# Gripping a Type III Secretion Chaperone: Questions on a Small Protein Binder

The surface to be covered is an exposed edge strand of the target, together with the loop leading into it and a short helical stretch beside that loop. It offers nonpolar patches, open backbone, and charged side chains of both signs. The target is a type III secretion system chaperone from Prosthecomicrobium hirschii, and the sequence shown may be one domain of it. The binder is a 71-residue minibinder.

Target sequence: MAIEDLVKELGRQMNLPLALDRQRGCRLVFDERWTVDIETAEDREDRVYLTAPIGPVPAGTGAALLREMLSANLYGRGTAGAALALDPVRNAVVVQRILPADRLDFATFQRAIEDLIDAARTWRERFAAGDGTTANAAGADPAAFEASAIRV

Starting binder, the first baseline: SKTEIFVERLPNGIVRVRIEFESGNVFVYEAREVKIYVAPVRDGSGDYLLLVVLIMINDRLEFVIFRVRPN

Backbone model:
């Protein structure tokens, strides 16, 4: 399905008139807590980018947190198939999934969004606990990714 | 629950939407084009409403979505 059709179908499932804007993006903000950006790049329409911000880089962030983030990226185990990244423009930590637009079906698209939100939730909670140890951030439980997260 | 929505048109043509939740949280959005949708949802957690503020800023679409308990 084309990305325009995927966004429309997501809107039908949510009972909302979702659409891509002129810059080929759609931003969803849930309860002012969870943001998902759905976008394509003008020069890379063969890709769909799903991005969820986690928060600003904490002041005084030590090497332990960065090591934990890098470890979580290995094979996508701690990020549900997405990647933790620094957005240098916003000076924030994000989780991002890149999907090939070719042969992207709705079930895959919806699951990727749900997994992205769950990863963002997990890591935002980890950042909020920031005074503590770092040992368990990479311990993803695939069963924790519920479809209900996208249904809001 | 007492979620209150106030909409006013400012003199310069900007629309201001203020949403006050029973929790005491207040959110304010200002844009030349703002639309509000309310969509009922039934799922495993029960009945609730999606309150959606659609904002157009510089040709970018933003859907601000709140889950609100009906009552």
């Amino acid at each position: 399905m084309a990305i325009e059709d995927l966004v429309k179908e997501l809107g039908r499932q949510m009972n909302l008139p979702l659409a891509l804007d002129r810059q080929r993006g759609c931003r969803l903000v849930f309860d002012e807590r969870w943001t998902v950006d759905i976008e394509t790049a003008e020069d890379r329409e063969d890709r769909v980018y799903l991005t969820a911000p986690i928060g600003p880089v904490p002041a005084g962030t030590g090497a332990a947190l960065l090591r934990e983030m890098l470890s979580a990226n290995l094979y996508g185990r701690g990020t549900a198939g997405a990647a933790l990244a620094l957005d240098p423009v916003r000076n924030a930590v994000v989780v991002q999934r890149i999907l090939p637009a070719d042969r992207l079906d709705f079930a895959t698209f919806q699951r990727a969004i749900e997994d992205l939100i769950d990863a963002a939730r997990t890591w935002r909670e980890r950042f909020a606990a920031g005074d503590g140890t770092t040992a368990n951030a990479a311990g993803a439980d695939p069963a924790a990714f519920e479809a209900s997260a996208i249904r809001v | 629950s007492k979620t209150e929505i106030f909409v006013e048109r400012l003199p310069n043509g900007i629309v201001r939407v203020r949403i006050e939740f029973e929790s005491g949280n207040v959110f304010v959005y200002e844009a030349r084009e703002v639309k509000i949708y309310v969509a009922p949802v039934r799922d495993g957690s029960g009945d609730y409403l999606l309150l959606v503020v659609l904002i157009m800023i510089n040709d970018r679409l933003e859907f601000v979505i709140f889950r609100v308990r009906p009552n």

Every structure and every change in binding described here comes from computation; nothing was measured.

In the starting model, the binder's last strand lies along the target strand from Arg27 to Val29 and pairs with it backbone to backbone. From that strand, binder Phe63 and Ile65 reach nonpolar target residues such as Leu18, Leu28 and Phe30. Binder Arg60 forms a salt bridge with target Asp21, while binder Phe27, Tyr29 and Phe66 gather around target Glu32. Each mutant below is compared with the baseline of its moment, and a mutation is kept only if it gives a new baseline.

## 1. Ala39→Ser

Q: Identify the impact of Ala39→Ser, on the binder's fourth strand, on the binding strength of this binder.

A: Binding strength is predicted to increase. Ala39 only grazes target Asn15. In the mutant, the Ser39 side chain hydrogen-bonds to the backbone of Asn15. The likely reason is polarity: serine's hydroxyl can hydrogen-bond, and alanine's methyl cannot. Ser39 is carried forward in the new baseline.

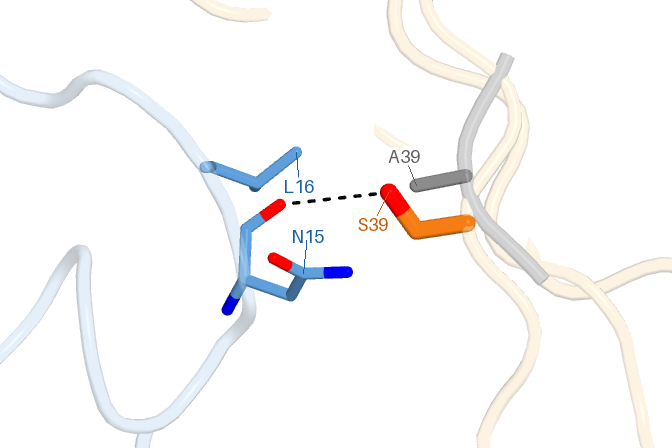
Close-up of Ala39→Ser, with the old side chain in gray, the new one in orange, and target residues Asn15 and Leu16 in blue. Here and below, any dashes link polar atoms that lie close in one sampled model; some don't hold up in repeat predictions, and the text doesn't count them.

## 2. Phe27→Tyr

Q: Does Phe27→Tyr, on the binder's third strand, cost us anything in binding to the target?

A: No cost; binding is predicted to hold at about the same level. Phe27 rests against target Glu32, and Tyr27 does the same, although the modelled pose shifts. Tyrosine keeps the aromatic ring and adds a hydroxyl, which finds no new partner on the target; that may be why little changes. The baseline stays as it was.

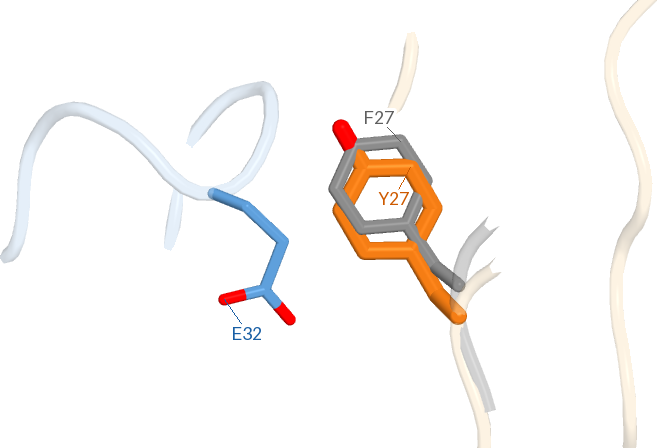
Close-up of Phe27→Tyr, with target residue Glu32.

## 3. Phe63→Tyr

Q: Does Phe63→Tyr, in the middle of the binder's last strand, leave the binding affinity of the binder intact?

A: Yes, predicted affinity is about the same. Phe63 packs against target Pro17, Leu18, Cys26 and Leu28, while its backbone pairs with Arg27 and Val29. Tyr63 keeps all of this, and its side chain adds hydrogen bonds to the backbone of Pro17 and Ala19. Those extra bonds bring no predicted gain, perhaps because a polar hydroxyl is a mixed blessing in a largely nonpolar patch. Phe63 remains in the baseline.

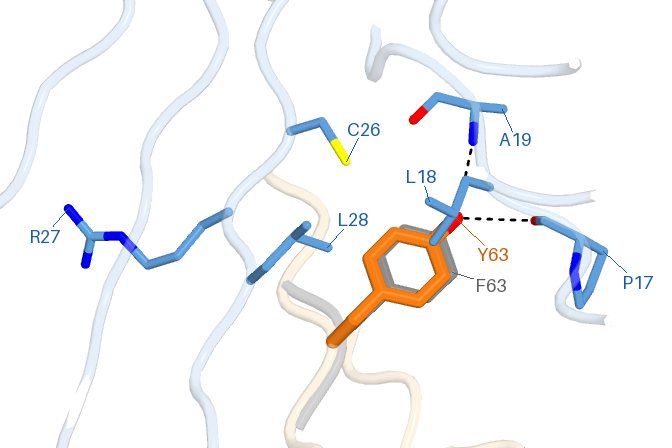
Close-up of Phe63→Tyr, with target residues Pro17, Leu18, Ala19, Cys26, Arg27 and Leu28.

## 4. Phe66→Val

Q: Could you be kind and say whether after Phe66→Val, near the end of the last strand, the binder attaches to the target better than before?

A: No, it is predicted to attach less well. Phe66 lies against target Asp31 and Glu32; Val66 keeps only a marginal touch on Asp31. The pose shifts too: binder Tyr29 loses its hydrogen bond and packing at Glu32, while Phe21, Ser23 and Asn25 pick up contacts there. Valine is smaller and has no ring, so it probably covers this spot less well. The mutation is dropped.

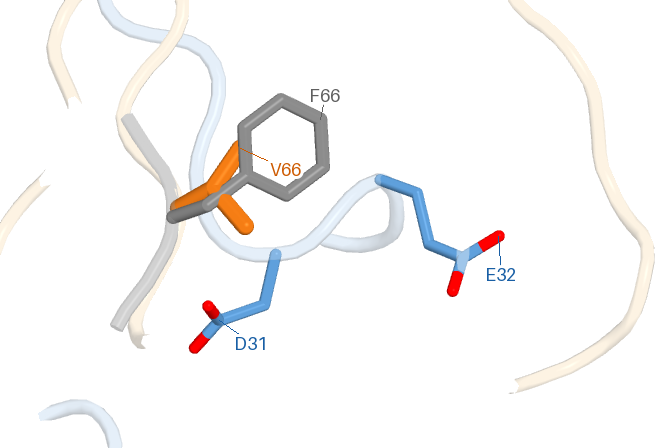
Close-up of Phe66→Val, with target residues Asp31 and Glu32.

## 5. Phe66→Tyr

Q: Identify the impact of Phe66→Tyr, at that same position, on the binding strength of this binder.

A: Binding strength is predicted to decrease. Phe66 covers Asp31 and Glu32 in the baseline, but the model of the Tyr66 mutant is too uncertain for its contacts to be read. The ring is still there and only a hydroxyl is new, so loss of size cannot be the explanation, and the contacts offer no other. Phe66 stays.

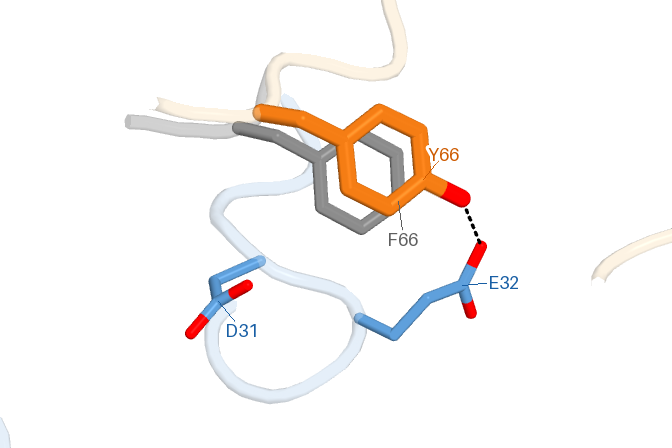
Close-up of Phe66→Tyr, with target residues Asp31 and Glu32.

## 6. Asp47→Glu

Q: Does Asp47→Glu, on the binder's fifth strand, cost us anything in binding to the target?

A: No cost; predicted binding is about the same. Neither Asp47 nor Glu47 has a lasting contact with the target. The pose shifts a little, and binder Arg67 gains a side-chain hydrogen bond to the backbone of Ala144, with no predicted benefit. Both residues carry a negative charge, and the site lies away from the interface, so a small effect is unsurprising. The baseline is unchanged.

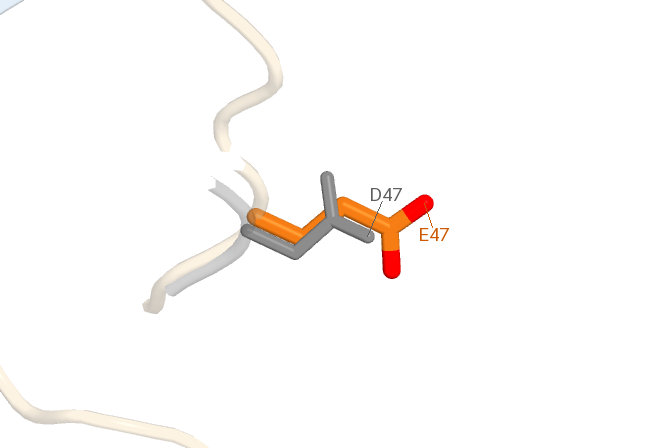
Close-up of Asp47→Glu, where no target residue is close enough to be drawn.

## 7. Glu62→Ala

Q: Does Glu62→Ala, on the last strand, leave the binding affinity of the binder intact?

A: No, affinity is predicted to drop. Glu62 packs against target Arg27 and Val29, whereas Ala62 reaches only Arg27, in a shifted pose. The mutation also removes a negative charge beside a positively charged target residue, which plausibly weakens the attraction there. Glu62 is retained.

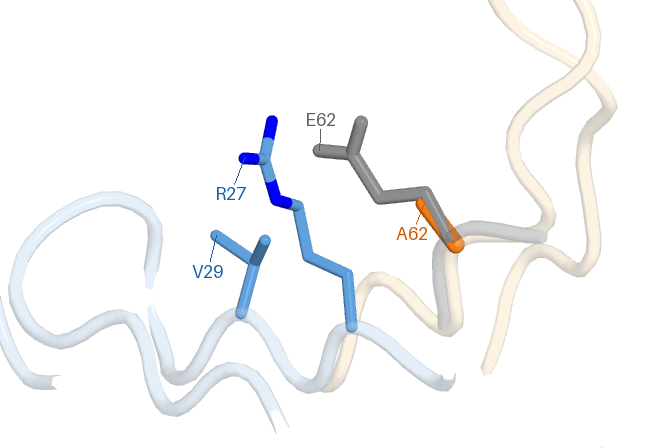
Close-up of Glu62→Ala, with target residues Arg27 and Val29.

## 8. Arg67→Trp

Q: Could you be kind and say whether after Arg67→Trp, at the far end of the last strand, the binder attaches to the target better than before?

A: No, the prediction is that it attaches less well. Arg67 makes a backbone hydrogen bond to target Asp31 and packs against Phe145. Trp67 gives up both, yet it packs on Phe30, Ala144, Ala147, Ser148 and Ala149 and hydrogen-bonds to the backbone of Ala147. On paper that is a richer set of contacts, so the contacts alone do not explain the loss. Arg67 stays in the baseline.

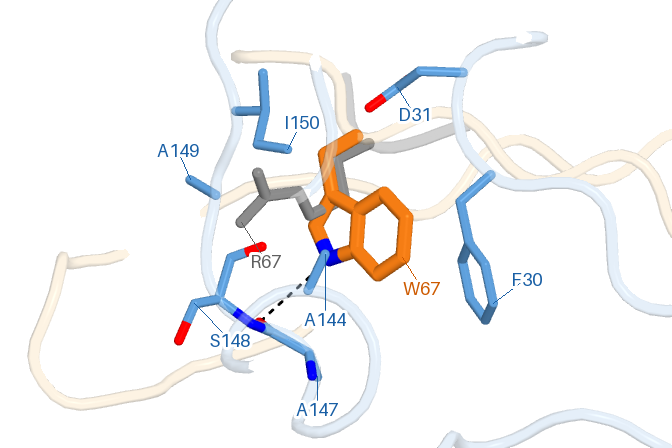
Close-up of Arg67→Trp, with target residues Phe30, Asp31, Ala144, Ala147, Ser148, Ala149 and Ile150.

## 9. Glu62→Gly

Q: Identify the impact of Glu62→Gly, which leaves this strand position without a side chain, on the binding strength of this binder.

A: Binding strength is predicted to decrease by a large margin. Glu62 contacts Arg27 and Val29; for Gly62, the model gives no arrangement that can be trusted. Glycine lacks the charge, as alanine does, and it is also more flexible, which may unsettle the strand and account for the heavier penalty. The baseline keeps Glu62.

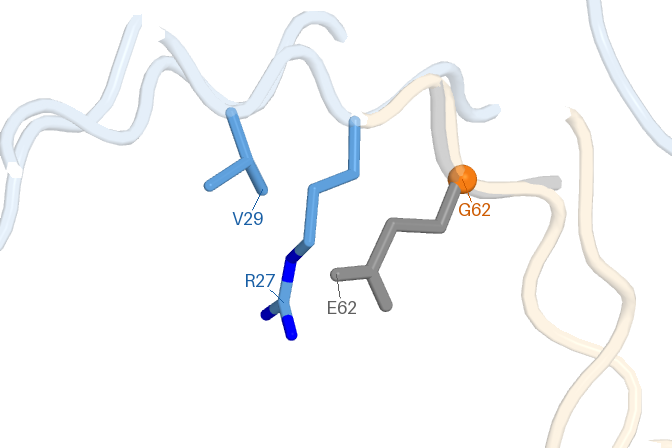
Close-up of Glu62→Gly, with the mutant laid onto the earlier design's pose and target residues Arg27 and Val29 shown.

## 10. Asp59→Ile

Q: Does Asp59→Ile, in the loop just before the last strand, cost us anything in binding to the target?

A: Yes, some binding is predicted to be lost. Asp59 packs on target Arg22. Ile59 still does, and touches Gln23 as well, but the pose shifts: the backbone hydrogen bond from binder Asn58 to Gln23 disappears, as does Arg67's packing on Phe145. Replacing a negative residue with a nonpolar one next to a positive arginine probably suits this polar spot poorly. Asp59 is kept.

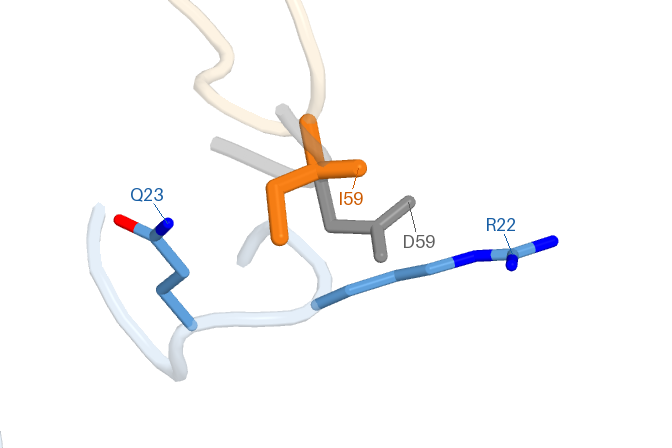
Close-up of Asp59→Ile, with target residues Arg22 and Gln23.

## 11. Val64→His

Q: Does Val64→His, between Phe63 and Ile65 on the last strand, leave the binding affinity of the binder intact?

A: No, affinity is predicted to increase, and by a large margin. Val64 makes only slight contact with target Val29 and Glu32. His64 packs on both and hydrogen-bonds to Glu32. Binder Arg60 also settles against Gly25, Cys26 and Arg27, though Asn58 loses its bond to Gln23 and Glu62 its packing on Val29. A polar ring that can hydrogen-bond to an acidic residue, where valine cannot, is the likeliest reason. His64 joins Ser39 in the new baseline.

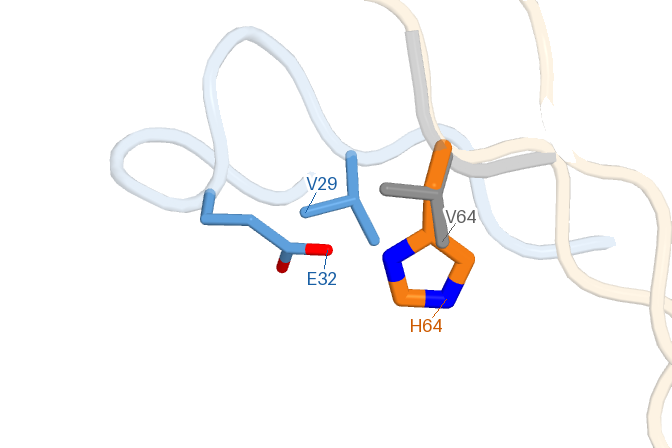
Close-up of Val64→His, with target residues Val29 and Glu32.

## 12. Val26→Glu

Q: Could you be kind and say whether after Val26→Glu, on the third strand, the binder attaches to the target better than before?

A: No, about as before, according to the prediction. Neither Val26 nor Glu26 has a steady contact with the target. Even a change from nonpolar to negatively charged seems to matter little here, presumably because the side chain is not at the interface. The baseline stands.

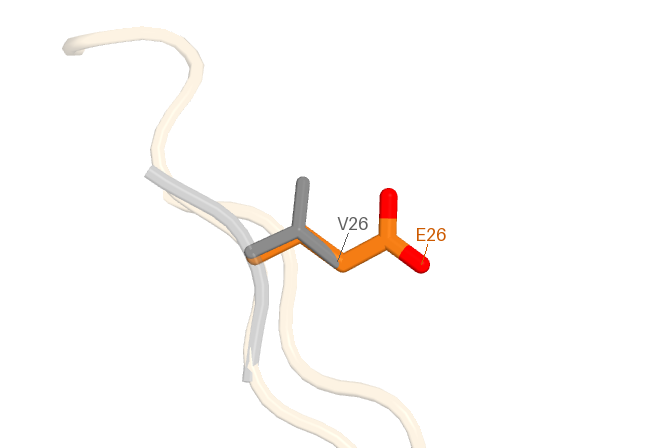
Close-up of Val26→Glu, where no target residue is close enough to be drawn.

## 13. Arg60→His

Q: Identify the impact of Arg60→His, at the start of the last strand, on the binding strength of this binder.

A: Binding strength is predicted to decrease. Arg60 forms salt bridges with target Asp21 and Glu39 and packs on Gly25, Cys26 and Arg27. His60 is left with a faint touch on Asp21. Small rearrangements of Phe63 and Ile65 do not make up for this. Histidine is shorter and usually carries little positive charge, so it is a weak stand-in between two acidic residues. Arg60 remains.

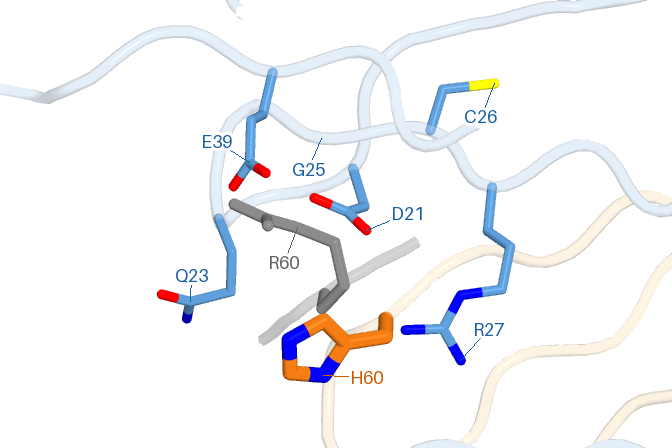
Close-up of Arg60→His, with target residues Asp21, Gln23, Gly25, Cys26, Arg27 and Glu39.

## 14. Phe63→Val

Q: Does Phe63→Val, at the strand position seen earlier with tyrosine, cost us anything in binding to the target?

A: Yes, binding is predicted to weaken. Phe63 now packs on Pro17, Leu18 and Leu28; Val63 loses Pro17 but keeps the other two and the backbone pairing. Arg60 also lets go of Gly25, Cys26 and Arg27, while Tyr37, Asn58 and Asp59 gain contacts. The smaller, ringless side chain probably fills this nonpolar patch less well. Phe63 stays in the baseline.

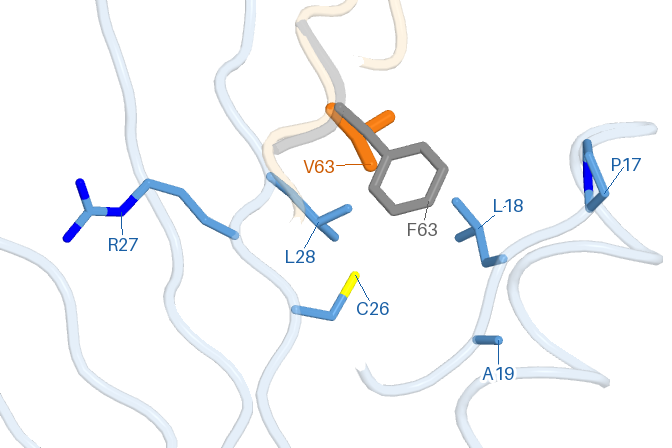
Close-up of Phe63→Val, with target residues Pro17, Leu18, Ala19, Cys26, Arg27 and Leu28.

## 15. Phe63→Trp

Q: Does Phe63→Trp, a larger aromatic at that position, leave the binding affinity of the binder intact?

A: No, affinity is predicted to increase. Trp63 packs on the same Pro17, Leu18 and Leu28 and keeps the backbone pairing. Around it, binder Tyr37 and Ser39 now pack on Leu16, and Val41 on Met14; in exchange, Leu61 loses its packing on Ala19 and its backbone bond with Arg27, and Arg60 its packing on Cys26. Tryptophan's greater aromatic bulk is a plausible reason for the gain. Trp63 enters the new baseline alongside Ser39 and His64.

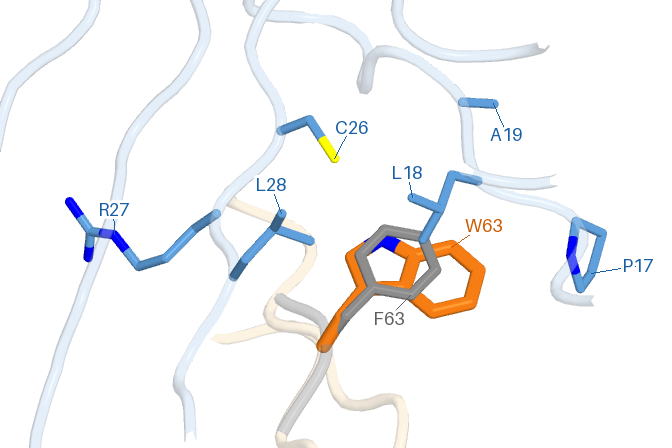
Close-up of Phe63→Trp, with target residues Pro17, Leu18, Ala19, Cys26, Arg27 and Leu28.

## 16. Phe27→Tyr, with Trp63 in place

Q: Could you be kind and say whether after Phe27→Tyr, tried now on the current baseline, the binder attaches to the target better than before?

A: No, about as before, by prediction. Tyr27 packs on Glu32 just as Phe27 does. Elsewhere, Asp59 touches Gln23 and Leu61 regains its backbone bond with Arg27, without a predicted benefit. Here too the added hydroxyl finds no target partner, which fits the small effect. Phe27 is kept.

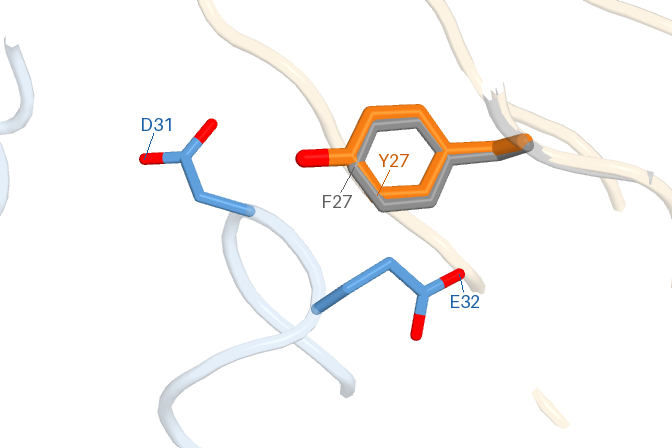
Close-up of Phe27→Tyr, with the old binder laid onto the new pose and target residues Asp31 and Glu32 shown.

## The Best Design

The last baseline is the overall best. It carries Ala39→Ser, Val64→His and Phe63→Trp, and is predicted to bind far better than the starting design.

Final binder sequence: SKTEIFVERLPNGIVRVRIEFESGNVFVYEAREVKIYVSPVRDGSGDYLLLVVLIMINDRLEWHIFRVRPN

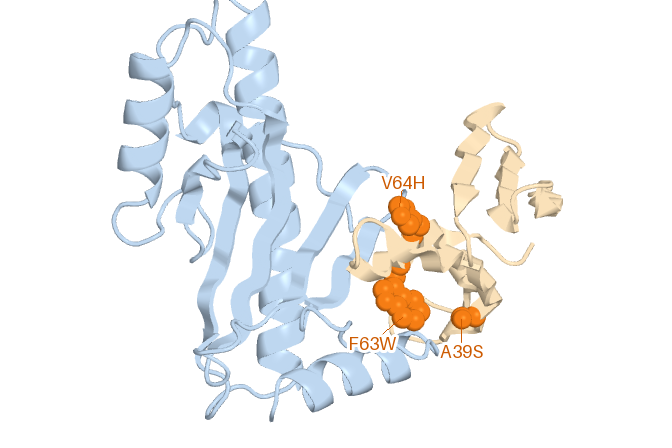
The whole final complex, with the target in pale blue, the binder in pale orange, and the side chains that differ from the start as orange spheres.

## What This Target Wants from a Binder

The predictions favor a last strand that pairs with target residues Arg27 to Asp31 and whose side chains each match their surroundings. Position 63 favors a large aromatic against Pro17, Leu18 and Leu28: tryptophan ranks above phenylalanine, tyrosine is level with phenylalanine, and valine is worse. Position 64 favors histidine, which can hydrogen-bond to Glu32. Position 60 favors arginine, close to the acidic Asp21 and Glu39, and position 62 favors glutamate beside Arg27. Position 66 favors phenylalanine over both valine and tyrosine, though the tyrosine result has no clear explanation.

Away from that strand's centre, position 39 favors a small polar serine that can reach the backbone of Asn15. Position 59 favors aspartate over isoleucine near Arg22, and position 67 favors arginine over tryptophan, for reasons the contacts leave open. Position 27 accepts phenylalanine or tyrosine, and the changes tried at positions 26 and 47, away from the target, make little difference.

What the predictions advise against is removing charge opposite a charged target residue, shrinking the aromatics at 63 and 66, and placing glycine in the pairing strand. They also warn against counting contacts: Tyr63 and Trp67 both gain some, and neither is predicted to improve binding.